# Mutating a minibinder against an alphaproteobacterial peptidase domain protein

The target is a peptidase S24/S26A/S26B/S26C domain-containing protein from Alphaproteobacteria.

Target sequence: MIRIYKITGNSMYPEYCDKDYLLVFTLFKKQFIKNNQNIVFIHSRLGLIIKKIVSIDYLNKTFCVKGNNSQSISSEMLGIINFSQIKGVPLLHIKNNSN

Starting minibinder: GEEDDEIAPDASPAMLRQALRELRRPLPPGFRFPLPDNPPANPGPYREEPASEAERRRVYRRMARRIRRRLAAQ

Backbone model:
Amino acid sequence: MIRIYKITGNSMYPEYCDKDYLLVFTLFKKQFIKNNQNIVFIHSRLGLIIKKIVSIDYLNKTFCVKGNNSQSISSEMLGIINFSQIKGVPLLHIKNNSN
Amino acid sequence: GEEDDEIAPDASPAMLRQALRELRRPLPPGFRFPLPDNPPANPGPYREEPASEAERRRVYRRMARRIRRRLAAQ
Repeated sequence: MIRIYKITGNSMYPEYCDKDYLLVFTLFKKQFIKNNQNIVFIHSRLGLIIKKIVSIDYLNKTFCVKGNNSQSISSEMLGIINFSQIKGVPLLHIKNNSN
Repeated sequence: GEEDDEIAPDASPAMLRQALRELRRPLPPGFRFPLPDNPPANPGPYREEPASEAERRRVYRRMARRIRRRLAAQ
């Protein structure tokens, strides 16, 4: 199962830019998530977002995230995320601008 | 350009073939929703209006081309 999303905003700049597209793979084993991996999840207050994993608690099946720069909401405000909130992982990133 | 399009380093050939099969289906009615990277000041639905058929077709084709290029290199 895949989903295709359009990025809005710049909290993941320079890795992901506004108006880029992501192909997200939704059927994967959640125990294989790793630090520094980008993850798509449903935040309890913010809805569907993408952030980078900074720490994982495999025993409690939780993790914490950050954005890539000062435009992102802080890790503290994002809180602790449960594995059950994971929607998928980016498989393919389509850039609208060449570097 | 398309040479900058990136496939995750841990993507398996099986995942890529499944993604390619799903991209070849008839176009669904629009994209699912945008991925906001920051919340709006007054949060509403995080869904974006469906992209035009032309935009959807362009994106699907570009994704499919990139996946085929990776699979052919194996």

Every structure and binding effect here is inferred by computation, and none has been observed in an experiment.

Mutant 1. We begin with D37N, in the binder's first strand. Asp37 pairs its backbone with target Thr8, lies against target Gly9, Asn10 and Ser11, and hydrogen bonds to the last two and to Lys51. The mutant is predicted to bind more tightly and becomes the working design. Asn37 gives up those contacts and pairs with the backbone of target Leu48, while binder Leu35 comes to rest against target Lys6. Removing the charge seems to let the strand settle in a different position.

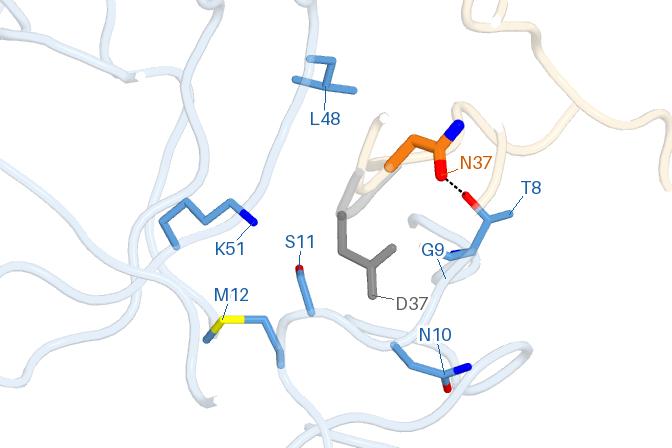
D37N near target Thr8, Ser11 and Leu48, with the old side chain gray, the new one orange and target residues blue. Here and below, any dashes link polar atoms that lie close in one sampled model; only those that persist from model to model count as bonds in the text.

Mutant 2. On the same strand we try L35F, where the leucine now touches target Lys6 and Thr8. Computed binding goes down sharply, and we keep the leucine. The model cannot place this binder reliably, so there are no new contacts to read. Perhaps a rigid ring is too bulky so close to the target's strand.

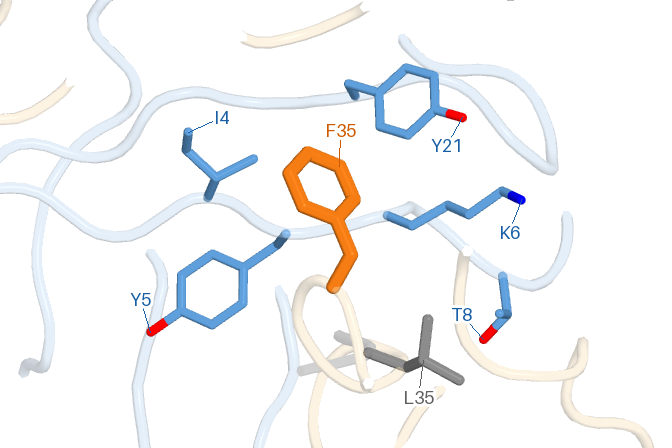
L35F, laid onto the earlier pose, beside target Tyr5, Lys6 and Thr8.

Mutant 3. V59A shortens a residue in the binder's second helix that leans on target Tyr21. This mutant is far less likely to bind, by the model, and is set aside. Again no dependable complex emerges. Alanine suits a helix well, so the likelier problem is the loss of valine's two methyl groups, which help cover the tyrosine ring.

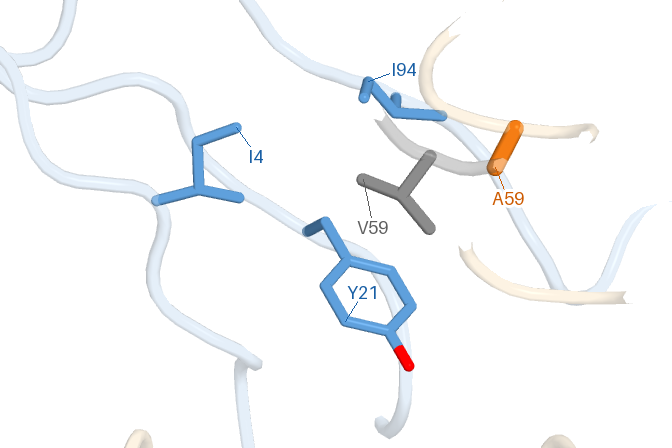
V59A with target Ile4, Tyr21 and Ile94.

Mutant 4. A41R sits in a binder loop, where the alanine has no lasting contact with the target. Predicted affinity decreases, so Ala41 stays. The arginine finds no regular partner either, and the contacts do not explain the loss.

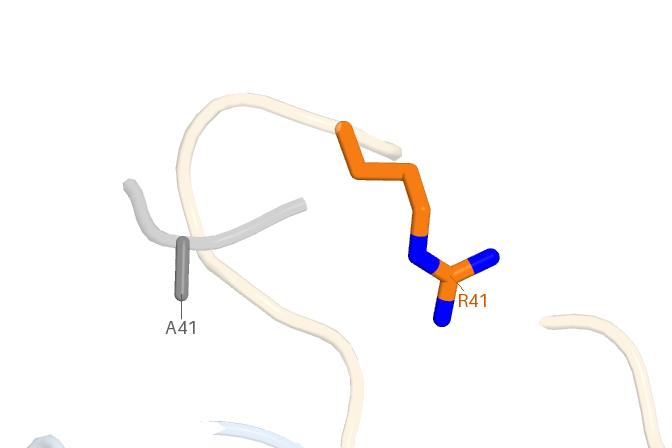
A41R, with the old binder laid onto the new pose and no target residue near enough to draw.

Mutant 5. Now we combine A19L, E22K, E55D and V59P. In the binder's first helix, Ala19 touches target Leu23, and Glu22 hydrogen bonds to the backbone of target Met1 and Ile2. In the second, Glu55 makes a salt bridge with target Lys6 and a hydrogen bond to target Tyr21, which Val59 also touches. The combination is predicted to bind much more weakly and is dropped. Its position on the target is uncertain. A helix-breaking proline at the already sensitive position 59 is one suspect, but we cannot separate it from the other three mutations.

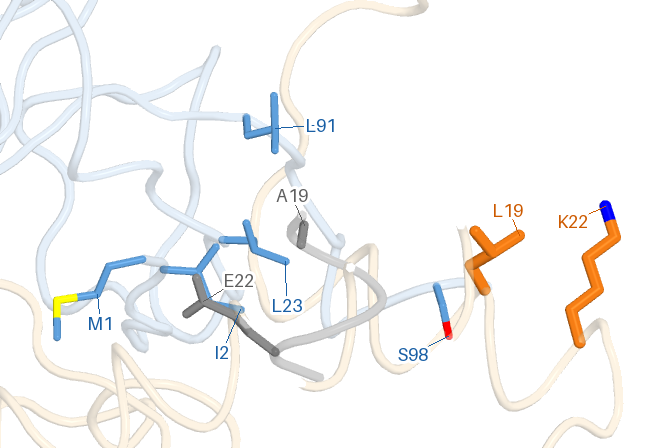
A19L and E22K, laid onto the earlier pose, near target Met1, Ile2 and Leu23.

Mutant 6. We return to the binder's first strand with P36I. The proline touches target Tyr5, and its backbone accepts a hydrogen bond from target Thr8. Predicted affinity increases, and this is our new working design. Ile36 reaches a hydrophobic patch of target Tyr5, Ile7, Val40, Leu48, Ile49 and Ile50, much of which binder Leu35 covered at the start. It also pairs with the backbone of target Lys6 and Thr8, and binder Asn38 gains backbone bonds to target Thr8 and Ser11. Isoleucine probably helps twice over: its branched side chain fills the patch, and its backbone has the amide hydrogen that proline lacks for strand pairing.

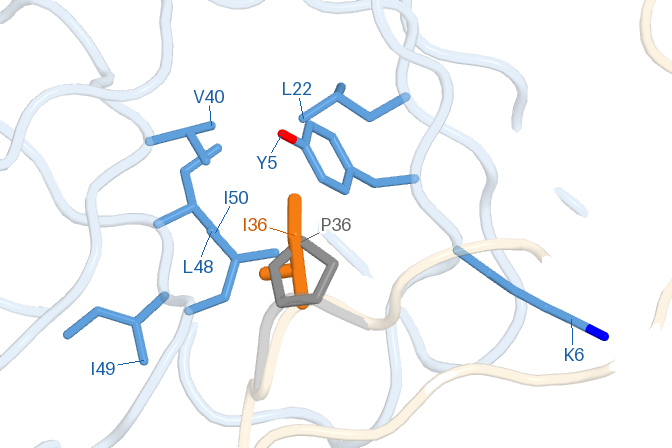
P36I among target Tyr5, Val40, Leu48, Ile49 and Ile50.

Mutant 7. Next come D4N, D5S, F33L and Y60F. Near the binder's amino terminus, Asp4 grazes target Lys95, while Asp5 bonds to that lysine's backbone and touches target Ile94. Binder Phe33 spans target Ile4 and Tyr21, and binder Tyr60 also meets Ile4. The mutant is predicted to bind worse, and we leave it behind. Asn4 gains a backbone bond to target Lys95 and a contact with Ser98, but Ser5 loses its bond to the lysine. Binder Leu33 and Phe60 both keep target Ile4, though Leu33 no longer reaches Tyr21. Either loss could matter, and neither is tested alone here.

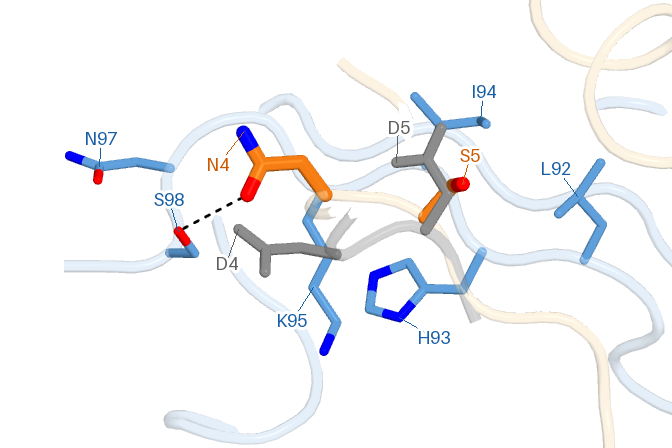
D4N and D5S near target Ile94, Lys95 and Ser98.

Mutant 8. E6V changes a binder loop residue whose backbone pairs with target His93. Computed binding is essentially unchanged, so the working design stands. Val6 makes the same bond, as we might expect when the side chain takes no part in it. Elsewhere, binder Glu55 gains contact with target Tyr21, and binder Asp10 loses a salt bridge to target Lys34.

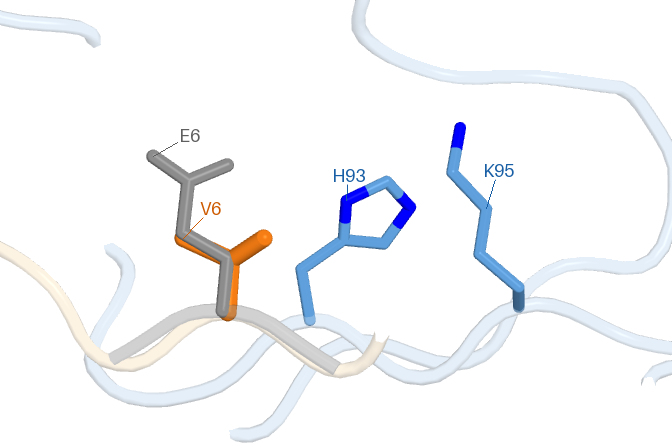
E6V beside target His93 and Lys95.

Mutant 9. With P43M we alter a binder loop proline that only brushes target Arg45 and Leu46. Predicted affinity stays about level, and the mutation is not kept. Methionine makes the same glancing contacts, which suggests that this position is too peripheral for a longer hydrophobic side chain to help.

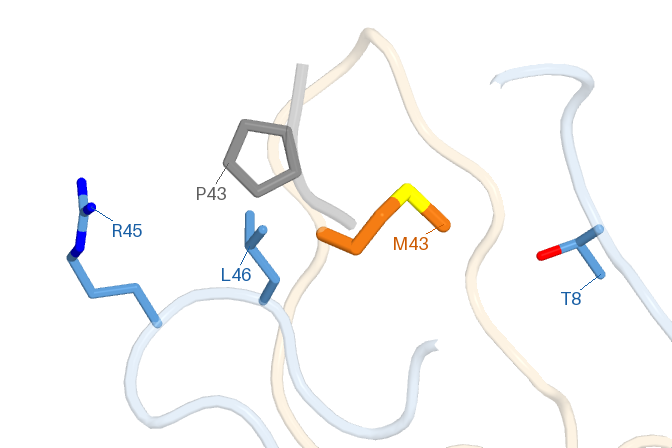
P43M near target Arg45 and Leu46.

Mutant 10. Here E6V is joined by M15Q, P26I and P39R. Binder Glu6 pairs with target His93, and binder Met15 touches target Phe25 and Leu91. Binder Pro26 has no consistent partner, and Pro39 only skims target Thr8, Gly9 and Ser11. This mutant is predicted to bind better, so all four mutations enter the working design. Val6 keeps its backbone bond, and Gln15 keeps target Phe25 but lets go of Leu91. Ile26 adds a hydrophobic contact with target Ile4, while Arg39 lies against target Thr8 and Gly9 and pairs with the threonine's backbone. The two proline replacements are plausible contributors, since E6V alone made little difference, but neither is isolated.

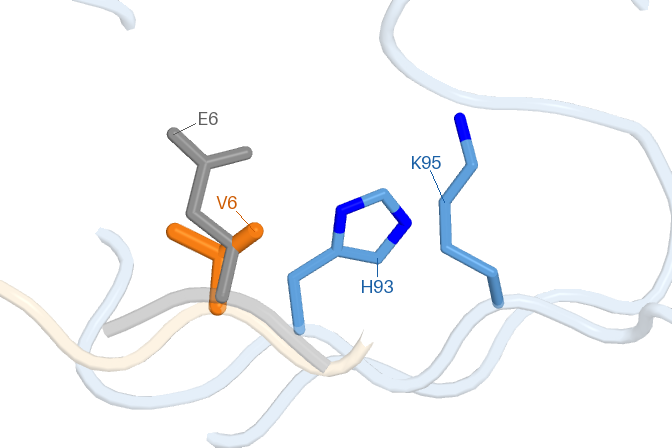
E6V, one of this mutant's four mutations, with target His93 and Lys95.

Mutant 11. P50A replaces another proline, this one in the binder's second strand and without a persistent target contact. The model finds binding about as likely as before, and we retain Pro50. Alanine makes no stable contact either, so removing a proline does not seem useful in itself.

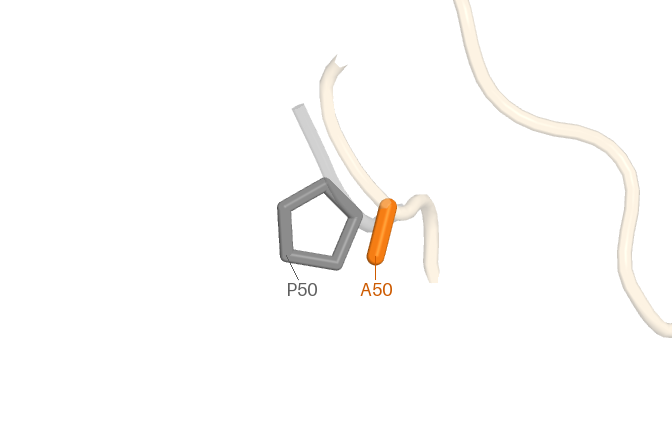
P50A, with no target residue close enough to be drawn.

Mutant 12. A14E puts a charge on the binder's first helix, where the alanine does not regularly meet the target. Computed binding hardly moves, and the working design stays as it is. Glu14 also stays clear of the target, presumably in solvent. A salt bridge appears between binder Arg39 and target Asp18, with no evident benefit.

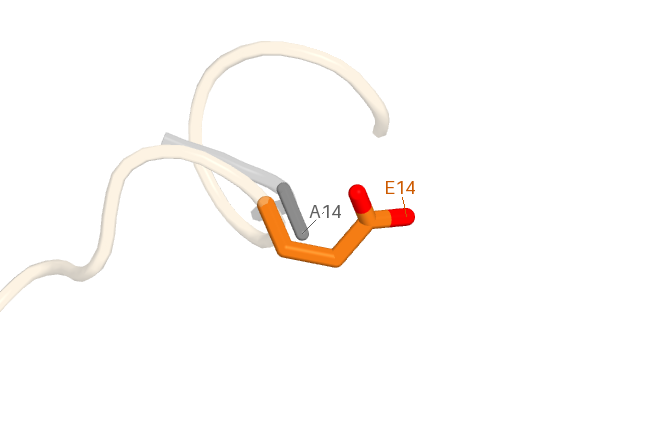
A14E, with no target residue in drawing range.

Mutant 13. We revisit position 37 with N37F. In the working design, Asn37 pairs with target Leu48, and its side chain hydrogen bonds to the backbone of target Leu46. The mutant is predicted to bind more weakly, so asparagine remains. Phe37 preserves the pairing and touches target Thr8, but its ring cannot make the side-chain bond. Binder Ile36 and Asn38 also lose bonds to target Thr8 and Ile50, respectively, although Asn38 gains contacts with target Ser11 and Met12. Taken with the earlier aspartate, this suggests a preference for a small, neutral, polar residue.

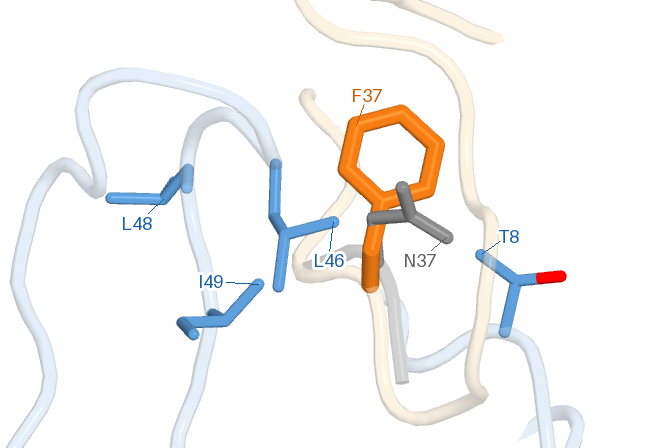
N37F near target Thr8, Leu46 and Leu48.

Mutant 14. F33H exchanges one ring for another in the binder's first strand, where phenylalanine lies against target Ile4, Lys6 and Tyr21. Predicted affinity decreases steeply, and we keep Phe33. Histidine retains only a faint contact with target Ile4, and binder Arg58 and Met63 lose target Tyr21 as well. A smaller, more polar ring probably cannot hold this hydrophobic cluster together. The smaller leucine in mutant 7 also failed to reach the tyrosine.

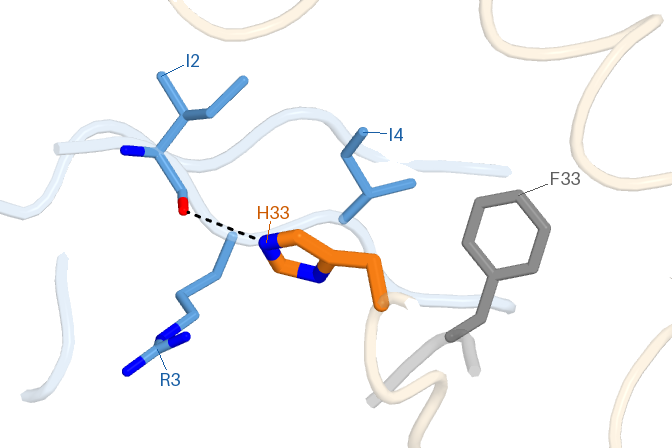
F33H, with the old binder laid onto the new pose, near target Ile2, Arg3 and Ile4.

Mutant 15. We now make G1L, Q15N, N37Y and R39T together. Binder Gly1 hydrogen bonds to target Asn97, and binder Gln15 touches target Phe25. Binder Asn37 bonds to target Leu46 and Leu48, and Arg39 lies along target Thr8 and Gly9. Computed binding goes down a long way, and none of these is kept. The model offers no trustworthy arrangement to inspect. Trouble with a ring at position 37 would agree with mutant 13, but the other mutations may contribute.

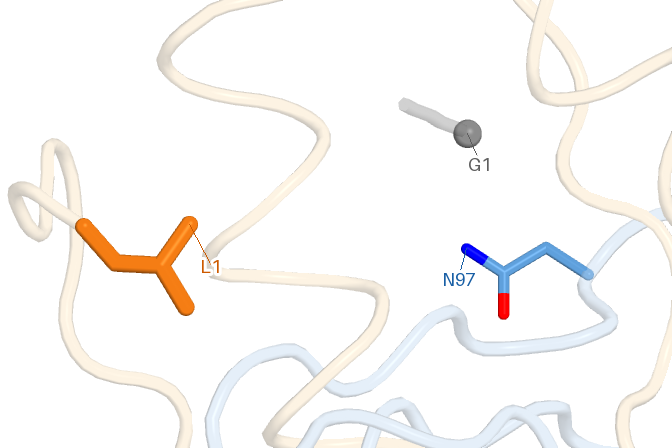
G1L, laid onto the earlier pose, beside target Asn97.

Mutant 16. N38G removes a side chain from the loop after the binder's first strand. Asn38 makes backbone bonds to target Thr8, Asn10 and Ser11, touches target Gly9, and bonds through its side chain to the backbone of target Ile50. The mutant is predicted to bind about equally well and is not adopted. Gly38 keeps only a bond to target Thr8, and binder Asn37 loses its bond to target Leu46. New contacts of binder Leu16 with target Leu91 and binder Pro40 with target Leu46 may compensate, but the contacts do not readily explain this tolerance.

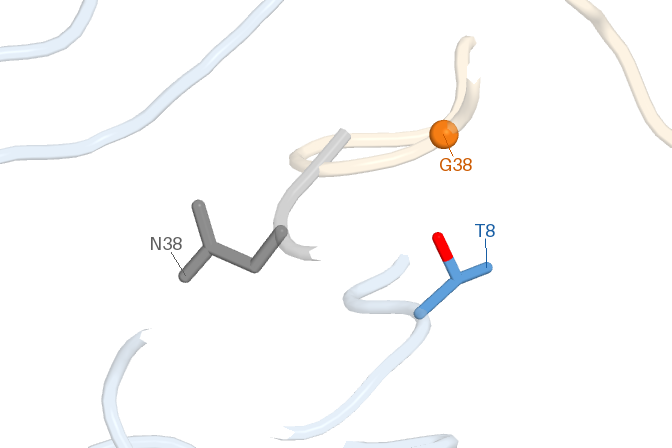
N38G next to target Thr8.

The best design overall is mutant 10, carrying E6V, M15Q, P26I, P36I, D37N and P39R. It is predicted to bind far better than the starting minibinder, and its modelled interface is confident.

Final sequence: GEEDDVIAPDASPAQLRQALRELRRILPPGFRFPLINNRPANPGPYREEPASEAERRRVYRRMARRIRRRLAAQ

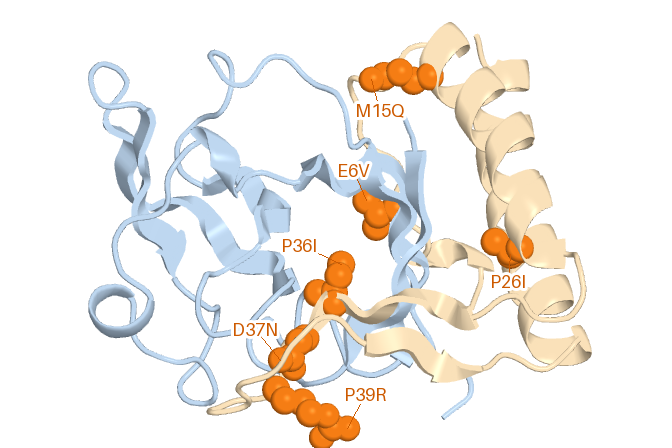
The final complex, with the target pale blue, the binder pale orange and side chains that differ from the start as orange spheres.

So what does this target want? The predictions favor a binder strand that pairs with target Lys6 and Thr8 on one side and Leu48 on the other. Along it, they favor a branched hydrophobic residue at binder position 36, filling the patch around target Ile7, Val40 and Ile50, and a small neutral amide at 37. They also favor hydrophobic cover for target Ile4 and Tyr21, with binder Phe33 reaching both and Val59 on the tyrosine. Binder Ile26, Glu55 and Met63 surround this cluster, and the amino-terminal loop follows target Leu91 to Lys95, though their individual contributions are less certain.

The predictions argue against proline at binder position 36, aromatic rings at 35 or 37, a smaller polar ring at 33, a shortened side chain at 59 and, for unclear reasons, arginine at 41. Binder positions 6, 14, 38, 43 and 50 tolerate the single mutations tried, with no clear predicted gain.